# Designing a minibinder for a DUF4365 domain

The target is a DUF4365 domain-containing protein from a Chloroflexota bacterium.

Target sequence: MADASADRALSFVVEQLAQRDLMLFRPIGTSMEVDLAVRGGDGRYVEVRVRSAADGTRTFEVPRLRDRPNLFIVGVVWDGGAPSESWVLPAHVFDRFADGAPNGPRTLDLDADEAEPLGERLAVYKDRWALIAEFSKFHSTLSDPLALQVPLAMG

Starting binder, the first parent: MRRIRKIKRVRDPEIGELLVNVEGTRDDIIARIRNNGRLVGRMRVEYEEIPLYRVRLRRRTVYVRVYVDKDGDVSIIVLEEYRRRR

Predicted starting complex, target first:
């Protein structure tokens, strides 16, 4: 019934965010909109959907995306049963690059496009937990994913 | 401007059943949550404000977020703080 890989992905993301000085929240009951939420060090409120990549892939599926400025899709990629990559994607970035109809299931494949794989184009979002933890610092740049491709000193 | 009518039912083995019954404009709904809770965070983005309210219930403290998206759809999420880390 419950997907063990989804539970492990959520636990991993919680562990990563808990290492930062954040308040963490979980939905009461079953929620299809949010898997967890955080209040950042500056008091900002951020919501997170956690997706586990399908077995042997770097592909994330979201049954229904309801884009909003404070939403992140965090994808976990696995290697040998252990998390190997974390993709901290603002929801609008996921929405822009994902396949699928706007009101239906969406799929984002980091290996799409042989010439320039999507994962290379979106590399700025790999393991970038600071985008959530210091959300207000990056708010204006999160509306333009190309603006985040310039190397940043994230302290 | 737009009037909203929404009931959110949340069931949780630790909390039991919580009903959030809201009616009115977006501002009316937020005002009612504010009157029954305490603002503990917010995000001002684009054209909308997304407040997070702490609400004390009989046995628990919960946090409520009400969001009206650009299409006018209302989303109510009830949260609790993670109290234990591994």
């Amino acid at each position: 019934m419950a997907d063990a890989s989804a539970d492990r992905a959520l636990s991993f993301v919680v562990e990563q965010l808990a290492q930062r000085d954040l308040m963490l929240f979980r939905p009461i009951g079953t929620s299809m909109e949010v898997d967890l939420a955080v209040r950042g060090g500056d008091g900002r409120y951020v919501e997170v959907r956690v997706r586990s990549a399908a077995d042997g892939t770097r592909t994330f599926e979201v049954p229904r995306l309801r884009d909003r400025p404070n939403l992140f899709i965090v994808g976990v990629v696995w290697d040998g049963g252990a998390p190997s990559e974390s993709w901290v994607l603002p929801a609008h970035v996921f929405d822009r690059f994902a396949d699928g109809a706007p009101n239906g299931p969406r799929t984002l494949d980091l290996d799409a496009d042989e010439a320039e794989p999507l994962g290379e184009r979106l590399a700025v979002y790999k393991d970038r937990w600071a985008l959530i933890a210091e959300f207000s610092k990056f708010h204006s740049t999160l509306s333009d994913p190309l603006a985040l491709q310039v190397p940043l000193a994230m302290g | 401007m737009r009037r909203i009518r929404k009931i959110k039912r949340v069931r949780d083995p630790e909390i039991g059943e919580l009903l959030v019954n809201v009616e009115g404009t977006r501002d009316d709904i937020i005002a009612r949550i504010r009157n029954n809770g305490r603002l503990v965070g917010r995000m001002r983005v684009e054209y909308e404000e997304i407040p997070l309210y702490r609400v004390r219930l009989r046995r628990r403290t919960v946090y409520v977020r009400v969001y009206v998206d650009k299409d006018g759809d209302v989303s109510i999420i009830v949260l609790e703080e993670y109290r234990r880390r591994r």

Every structure and every effect on binding described here comes from computation rather than experiment.

## Around target Tyr45 and Glu47

Q: What does D12M+V40D+I50Y do? Binder Asp12, in strand 1, grazes target Ile28 and Gly29. Val40, in strand 4, hydrogen-bonds through its backbone to target Arg39, and loop residue Ile50 brushes target Tyr45 and Asn70.

A: Predicted affinity is essentially unchanged, so the parent stays. Tyr50 rests against target Tyr45, Asn70 and Phe135, but Asp40 loses the hydrogen bond and Met12 only skims target Ile28. Gain and loss may cancel.

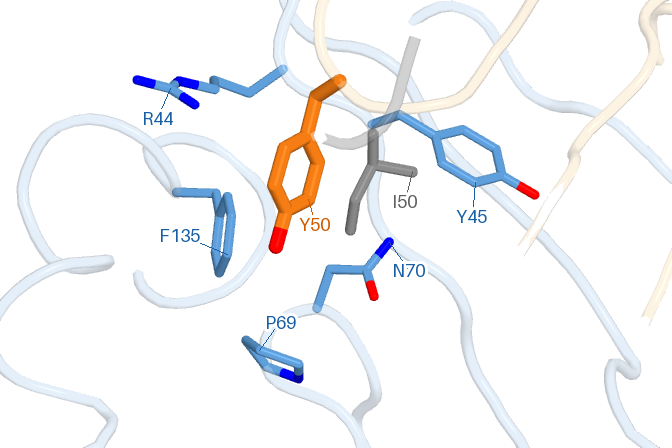
I50Y near target Tyr45, Asn70 and Phe135, with the old binder overlaid on the new pose (old side chain gray, new orange, target blue). Each close-up shows one of several predicted models, with close polar atoms joined by dashes; the description keeps to bonds found in a majority of the models.

Q: How does R65K+L79K+E81M fare? Binder Arg65, in strand 6, forms salt bridges with target Glu33 and Glu47. In strand 7, Leu79 contacts target Phe25, Arg26, Pro27 and Tyr45, while Glu81 grazes target Met23 through Phe25.

A: Predicted affinity decreases sharply, and the candidate cannot be reliably placed on the target. Burying a lysine in leucine's largely nonpolar site is one plausible cost.

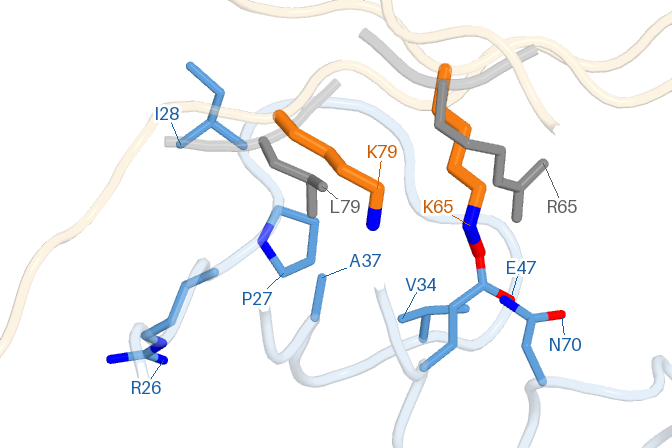
L79K and R65K, with target Pro27, Val34, Ala37 and Glu47.

Q: What about R65H+E81K, which replaces the same salt-bridging arginine and lightly engaged glutamate?

A: Predicted affinity decreases, and the binding arrangement is uncertain. Histidine, shorter and mostly neutral, probably suits the target's glutamates less well, though Lys81 could contribute.

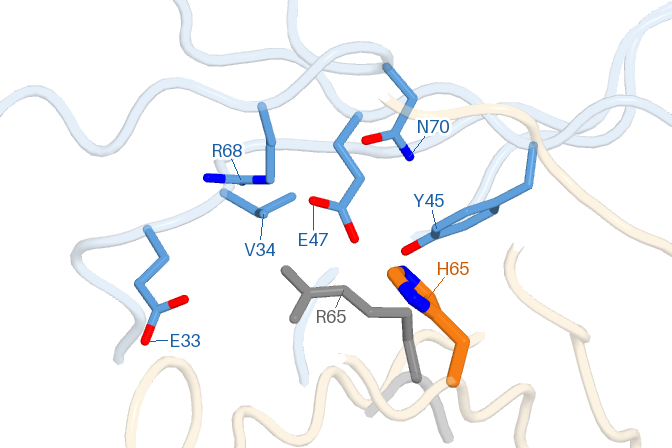
R65H overlaid on the parent's pose, near target Glu33, Tyr45 and Glu47.

## The two ends of binder strand 7

Q: What happens with E81R+Y82F? Next to binder Glu81, loop residue Tyr82 lies against target Val14, Leu24, Phe25 and Arg26, and pairs its backbone with that of Leu24.

A: Predicted affinity increases, and this candidate becomes the parent. Arg81 packs against target Met23 and Phe25, while Phe82 keeps tyrosine's contacts and adds target Leu36. Arginine's long chain and the loss of tyrosine's hydroxyl may both suit this greasy patch.

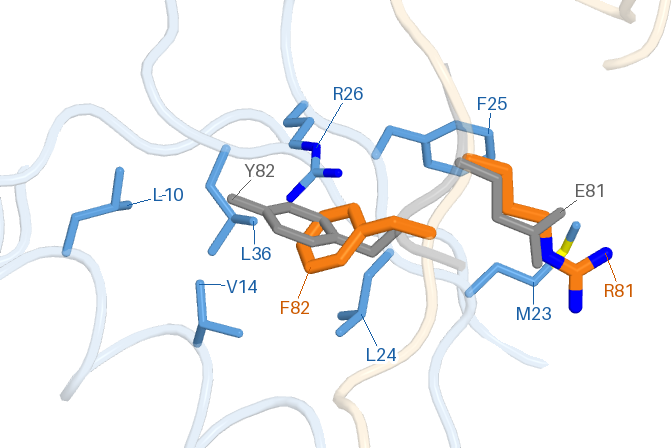
Y82F and E81R among target Val14, Met23, Leu24, Phe25 and Leu36.

Q: Does D73E matter? Binder Asp73, in strand 7, has no consistent target partner.

A: Predicted affinity holds about level, and the change is dropped. The longer Glu73 reaches target Arg66, but binder Glu49 loses its link to target Arg44, perhaps just trading one salt bridge for another.

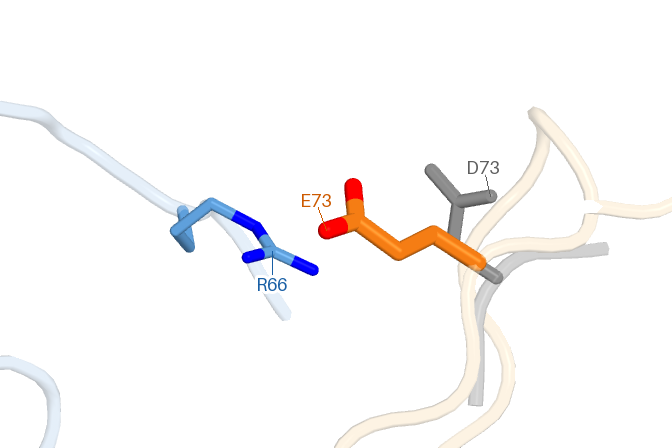
D73E beside target Arg66.

Q: What follows from D12N+R84A? Binder Asp12 brushes target Ile28, and loop residue Arg84 leans on the target helix at Val14, Glu15 and Ala18.

A: The parent stays, as predicted affinity hardly moves. Asn12 has no lasting contact and Ala84 only grazes the target, suggesting that the arginine's packing is dispensable or offset by contacts gained elsewhere.

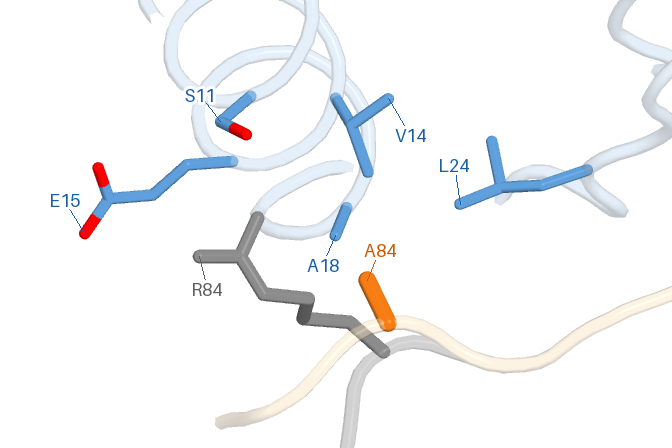
R84A near target Val14, Glu15 and Ala18.

## The binder's sheet and flanking loops

Q: How does E46L+R65Y+F82N compare? Binder loop residue Glu46 forms a salt bridge with target Arg39, Arg65 pairs with the target's glutamates, and Phe82 covers the patch around target Val14 and Leu24.

A: There is a large decrease in predicted affinity, with no dependable model of the complex. Losing salt bridges and losing aromatic packing could each be responsible.

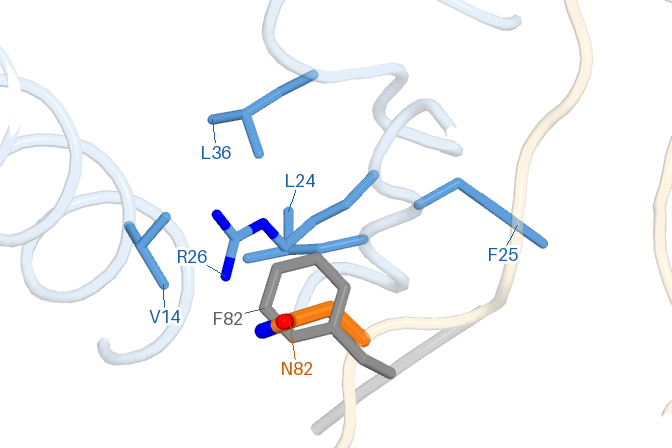
F82N with target Val14, Leu24, Phe25 and Leu36.

Q: What is the effect of L52I+I77A? Binder Leu52, in strand 5, touches target Tyr45, and Ile77, in strand 7, touches target Glu33 and Val34.

A: Predicted affinity decreases. The binder shifts, and Ile52 still meets target Tyr45 while Ala77 has no stable contact. That points to lost packing at position 77, without isolating it.

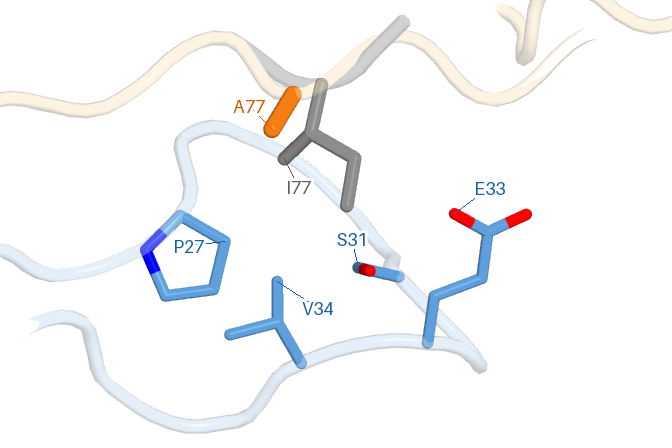
I77A near target Pro27, Glu33 and Val34.

Q: And R65Q+V68R+F82R? Besides the binder's salt-bridging Arg65 and aromatic Phe82, this changes Val68, a strand 6 residue with no regular target contact.

A: Predicted affinity decreases steeply. No trustworthy pose emerges, but removing a charge from beside the target's glutamates and adding one to a nonpolar patch are both likely liabilities.

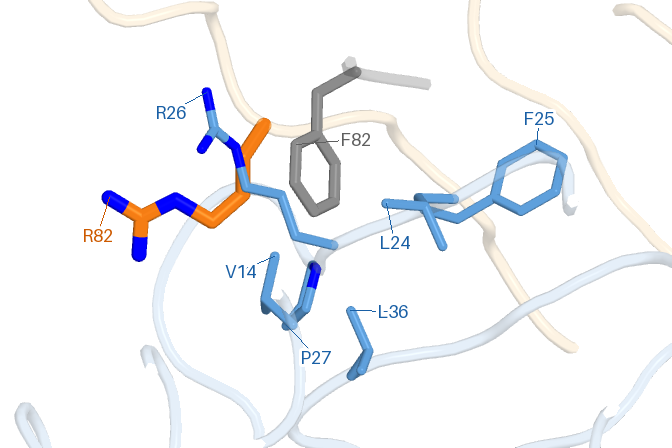
F82R overlaid on the parent's pose, near target Val14, Leu24 and Leu36.

## Around target Phe25, Ile28 and Tyr45

Q: What does Y47F+Y63H+E80L do? Binder loop residue Tyr47 contacts target Arg44 and Tyr45, and Tyr63, in strand 6, contacts target Phe25. Glu80, in strand 7, touches target Ile28 and holds target Arg26 through a backbone hydrogen bond and a salt bridge.

A: Predicted affinity increases, making this the new parent. Leu80 gives up the salt bridge but keeps the backbone bond and the contact with target Ile28. His63 stays on target Phe25, and Phe47 disengages. Leucine may be a better neighbor for the target's nonpolar Ile28, although the changes cannot be credited separately.

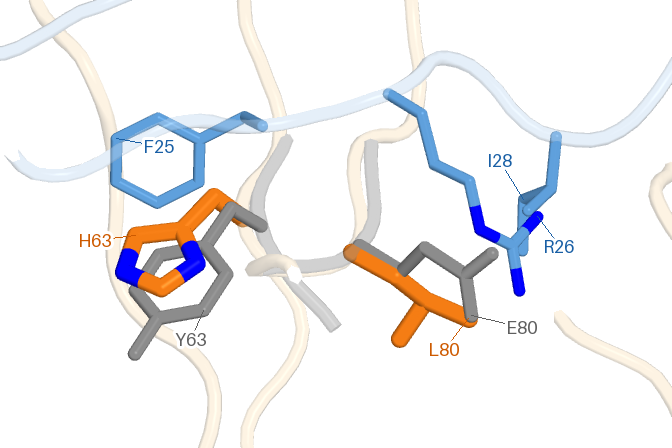
E80L and Y63H with target Phe25, Arg26 and Ile28.

Q: How does L52V fare alone? Binder Leu52 now sits against target Phe25, Arg39 and Tyr45.

A: Predicted affinity increases, and the change is carried forward. Val52 touches only target Tyr45, which gains a hydrogen bond from binder His63. Binder Arg65 loses its salt bridge to target Glu33 but keeps the one to Glu47. The smaller valine may let its neighbors settle around the tyrosine.

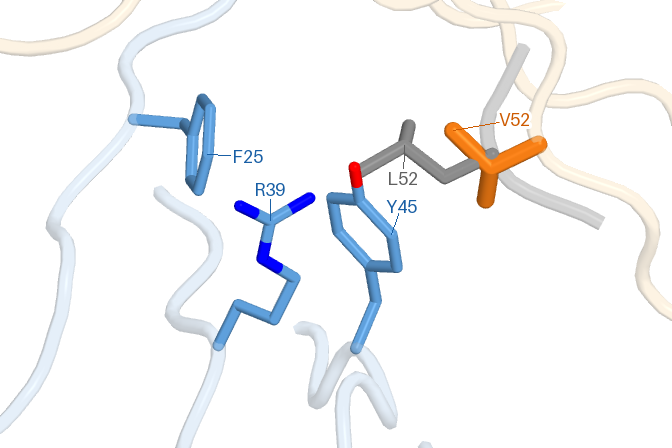
L52V beside target Phe25, Arg39 and Tyr45.

Q: What happens with V52A+L79A+L80E? Binder Val52 meets target Tyr45, Leu79 nestles among target Phe25, Pro27 and Ala37, and Leu80 lies on target Ile28.

A: Predicted affinity decreases greatly. Ala52 and Glu80 retain their predecessors' contacts, whereas Ala79 scarcely reaches the target. An underfilled hydrophobic site is a likely cause, though the other changes may add to it.

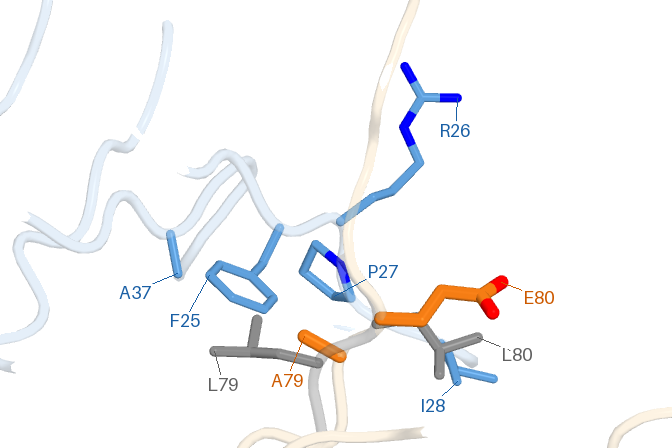
L80E and L79A with target Phe25, Pro27, Ile28 and Ala37.

Q: What if H63Y+L80E+F82Y restores three starting residues? Binder His63 touches target Phe25 and hydrogen-bonds to Tyr45, Leu80 meets target Ile28, and Phe82 covers target Val14 and Leu24.

A: The result is a large decrease in predicted affinity. The binder shifts, Tyr63 lacks the hydrogen bond, and Tyr82 keeps phenylalanine's contacts. Glu80 regains its salt bridge with target Arg26, which apparently cannot make up for what is lost.

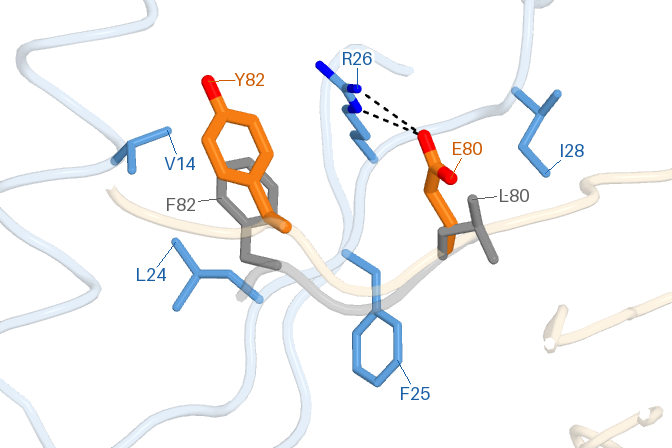
F82Y and L80E near target Val14, Leu24, Arg26 and Ile28.

Q: How does H63F+R65E+L80E compare? Along with binder His63 and Leu80, it replaces Arg65, which pairs with target Glu47 but lies near the like-charged target Arg68.

A: Predicted affinity decreases sharply. In an altered pose, Glu65 pairs with target Arg68 but faces the negative Glu47. Phe63 keeps target Phe25 without the hydrogen bond, and Glu80 still touches target Ile28. Charge repulsion may be one of several costs.

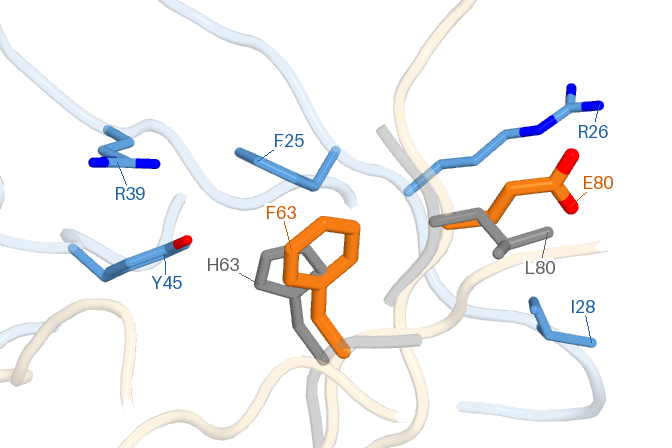
L80E and H63F with target Phe25, Arg26, Ile28 and Tyr45.

Q: What does L80M do alone? Binder Leu80 pairs its backbone with target Arg26 and rests its side chain on target Ile28.

A: Predicted affinity decreases by a wide margin, so the parent stays. Met80 preserves the backbone bond but loses the packing on target Ile28. The binder moves, and its Lys8 no longer hydrogen-bonds to target Thr30. Leucine's branched shape seems to matter beyond simple hydrophobicity.

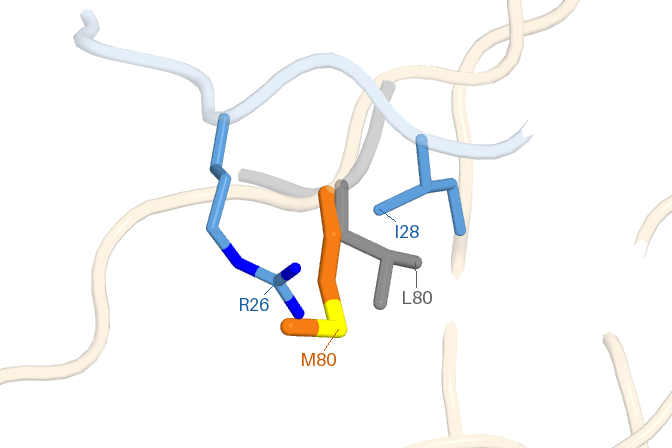
L80M beside target Arg26 and Ile28.

## The whole interface

The best design carries E81R+Y82F, Y47F+Y63H+E80L and L52V, and its predicted affinity is far above that of the starting binder.

Final sequence: MRRIRKIKRVRDPEIGELLVNVEGTRDDIIARIRNNGRLVGRMRVEFEEIPVYRVRLRRRTVHVRVYVDKDGDVSIIVLLRFRRRR

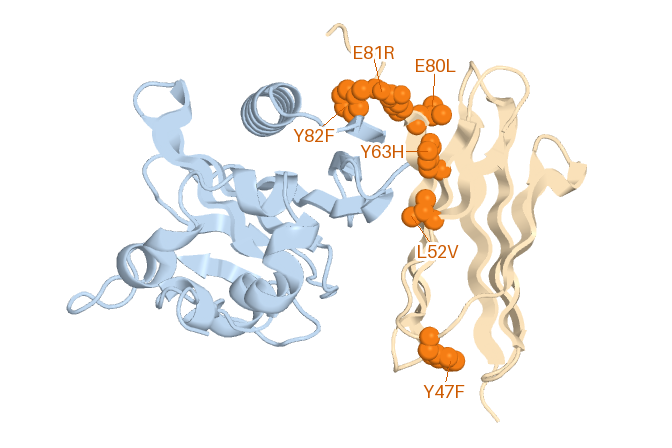
The final complex, with the target pale blue, the binder pale orange and side chains that differ from the start as orange spheres.

The predictions favor a binder that pairs its backbone with the target's, joining binder positions 78, 80 and 82 to target Ile28, Arg26 and Leu24. Along this stretch they favor well-fitted nonpolar side chains: Leu79 among target Phe25, Pro27 and Ala37, Leu80 on target Ile28, and Phe82 by target Val14. Binder Ile77 and Arg81 add further packing.

On the neighboring strands, they favor a compact Val52 and a hydrogen-bonding His63 at target Tyr45, with a positive Arg65 facing target Glu47. The preferences for Val52 and Leu80 rest on single changes, while the others are inferred from combinations.

Extra contacts at binder positions 50 and 73 bring no evident predicted gain. The models argue against alanine at 77 or 79, polar or charged replacements at 79 and 82, giving up Arg65, and exchanging Leu80 for glutamate or even methionine.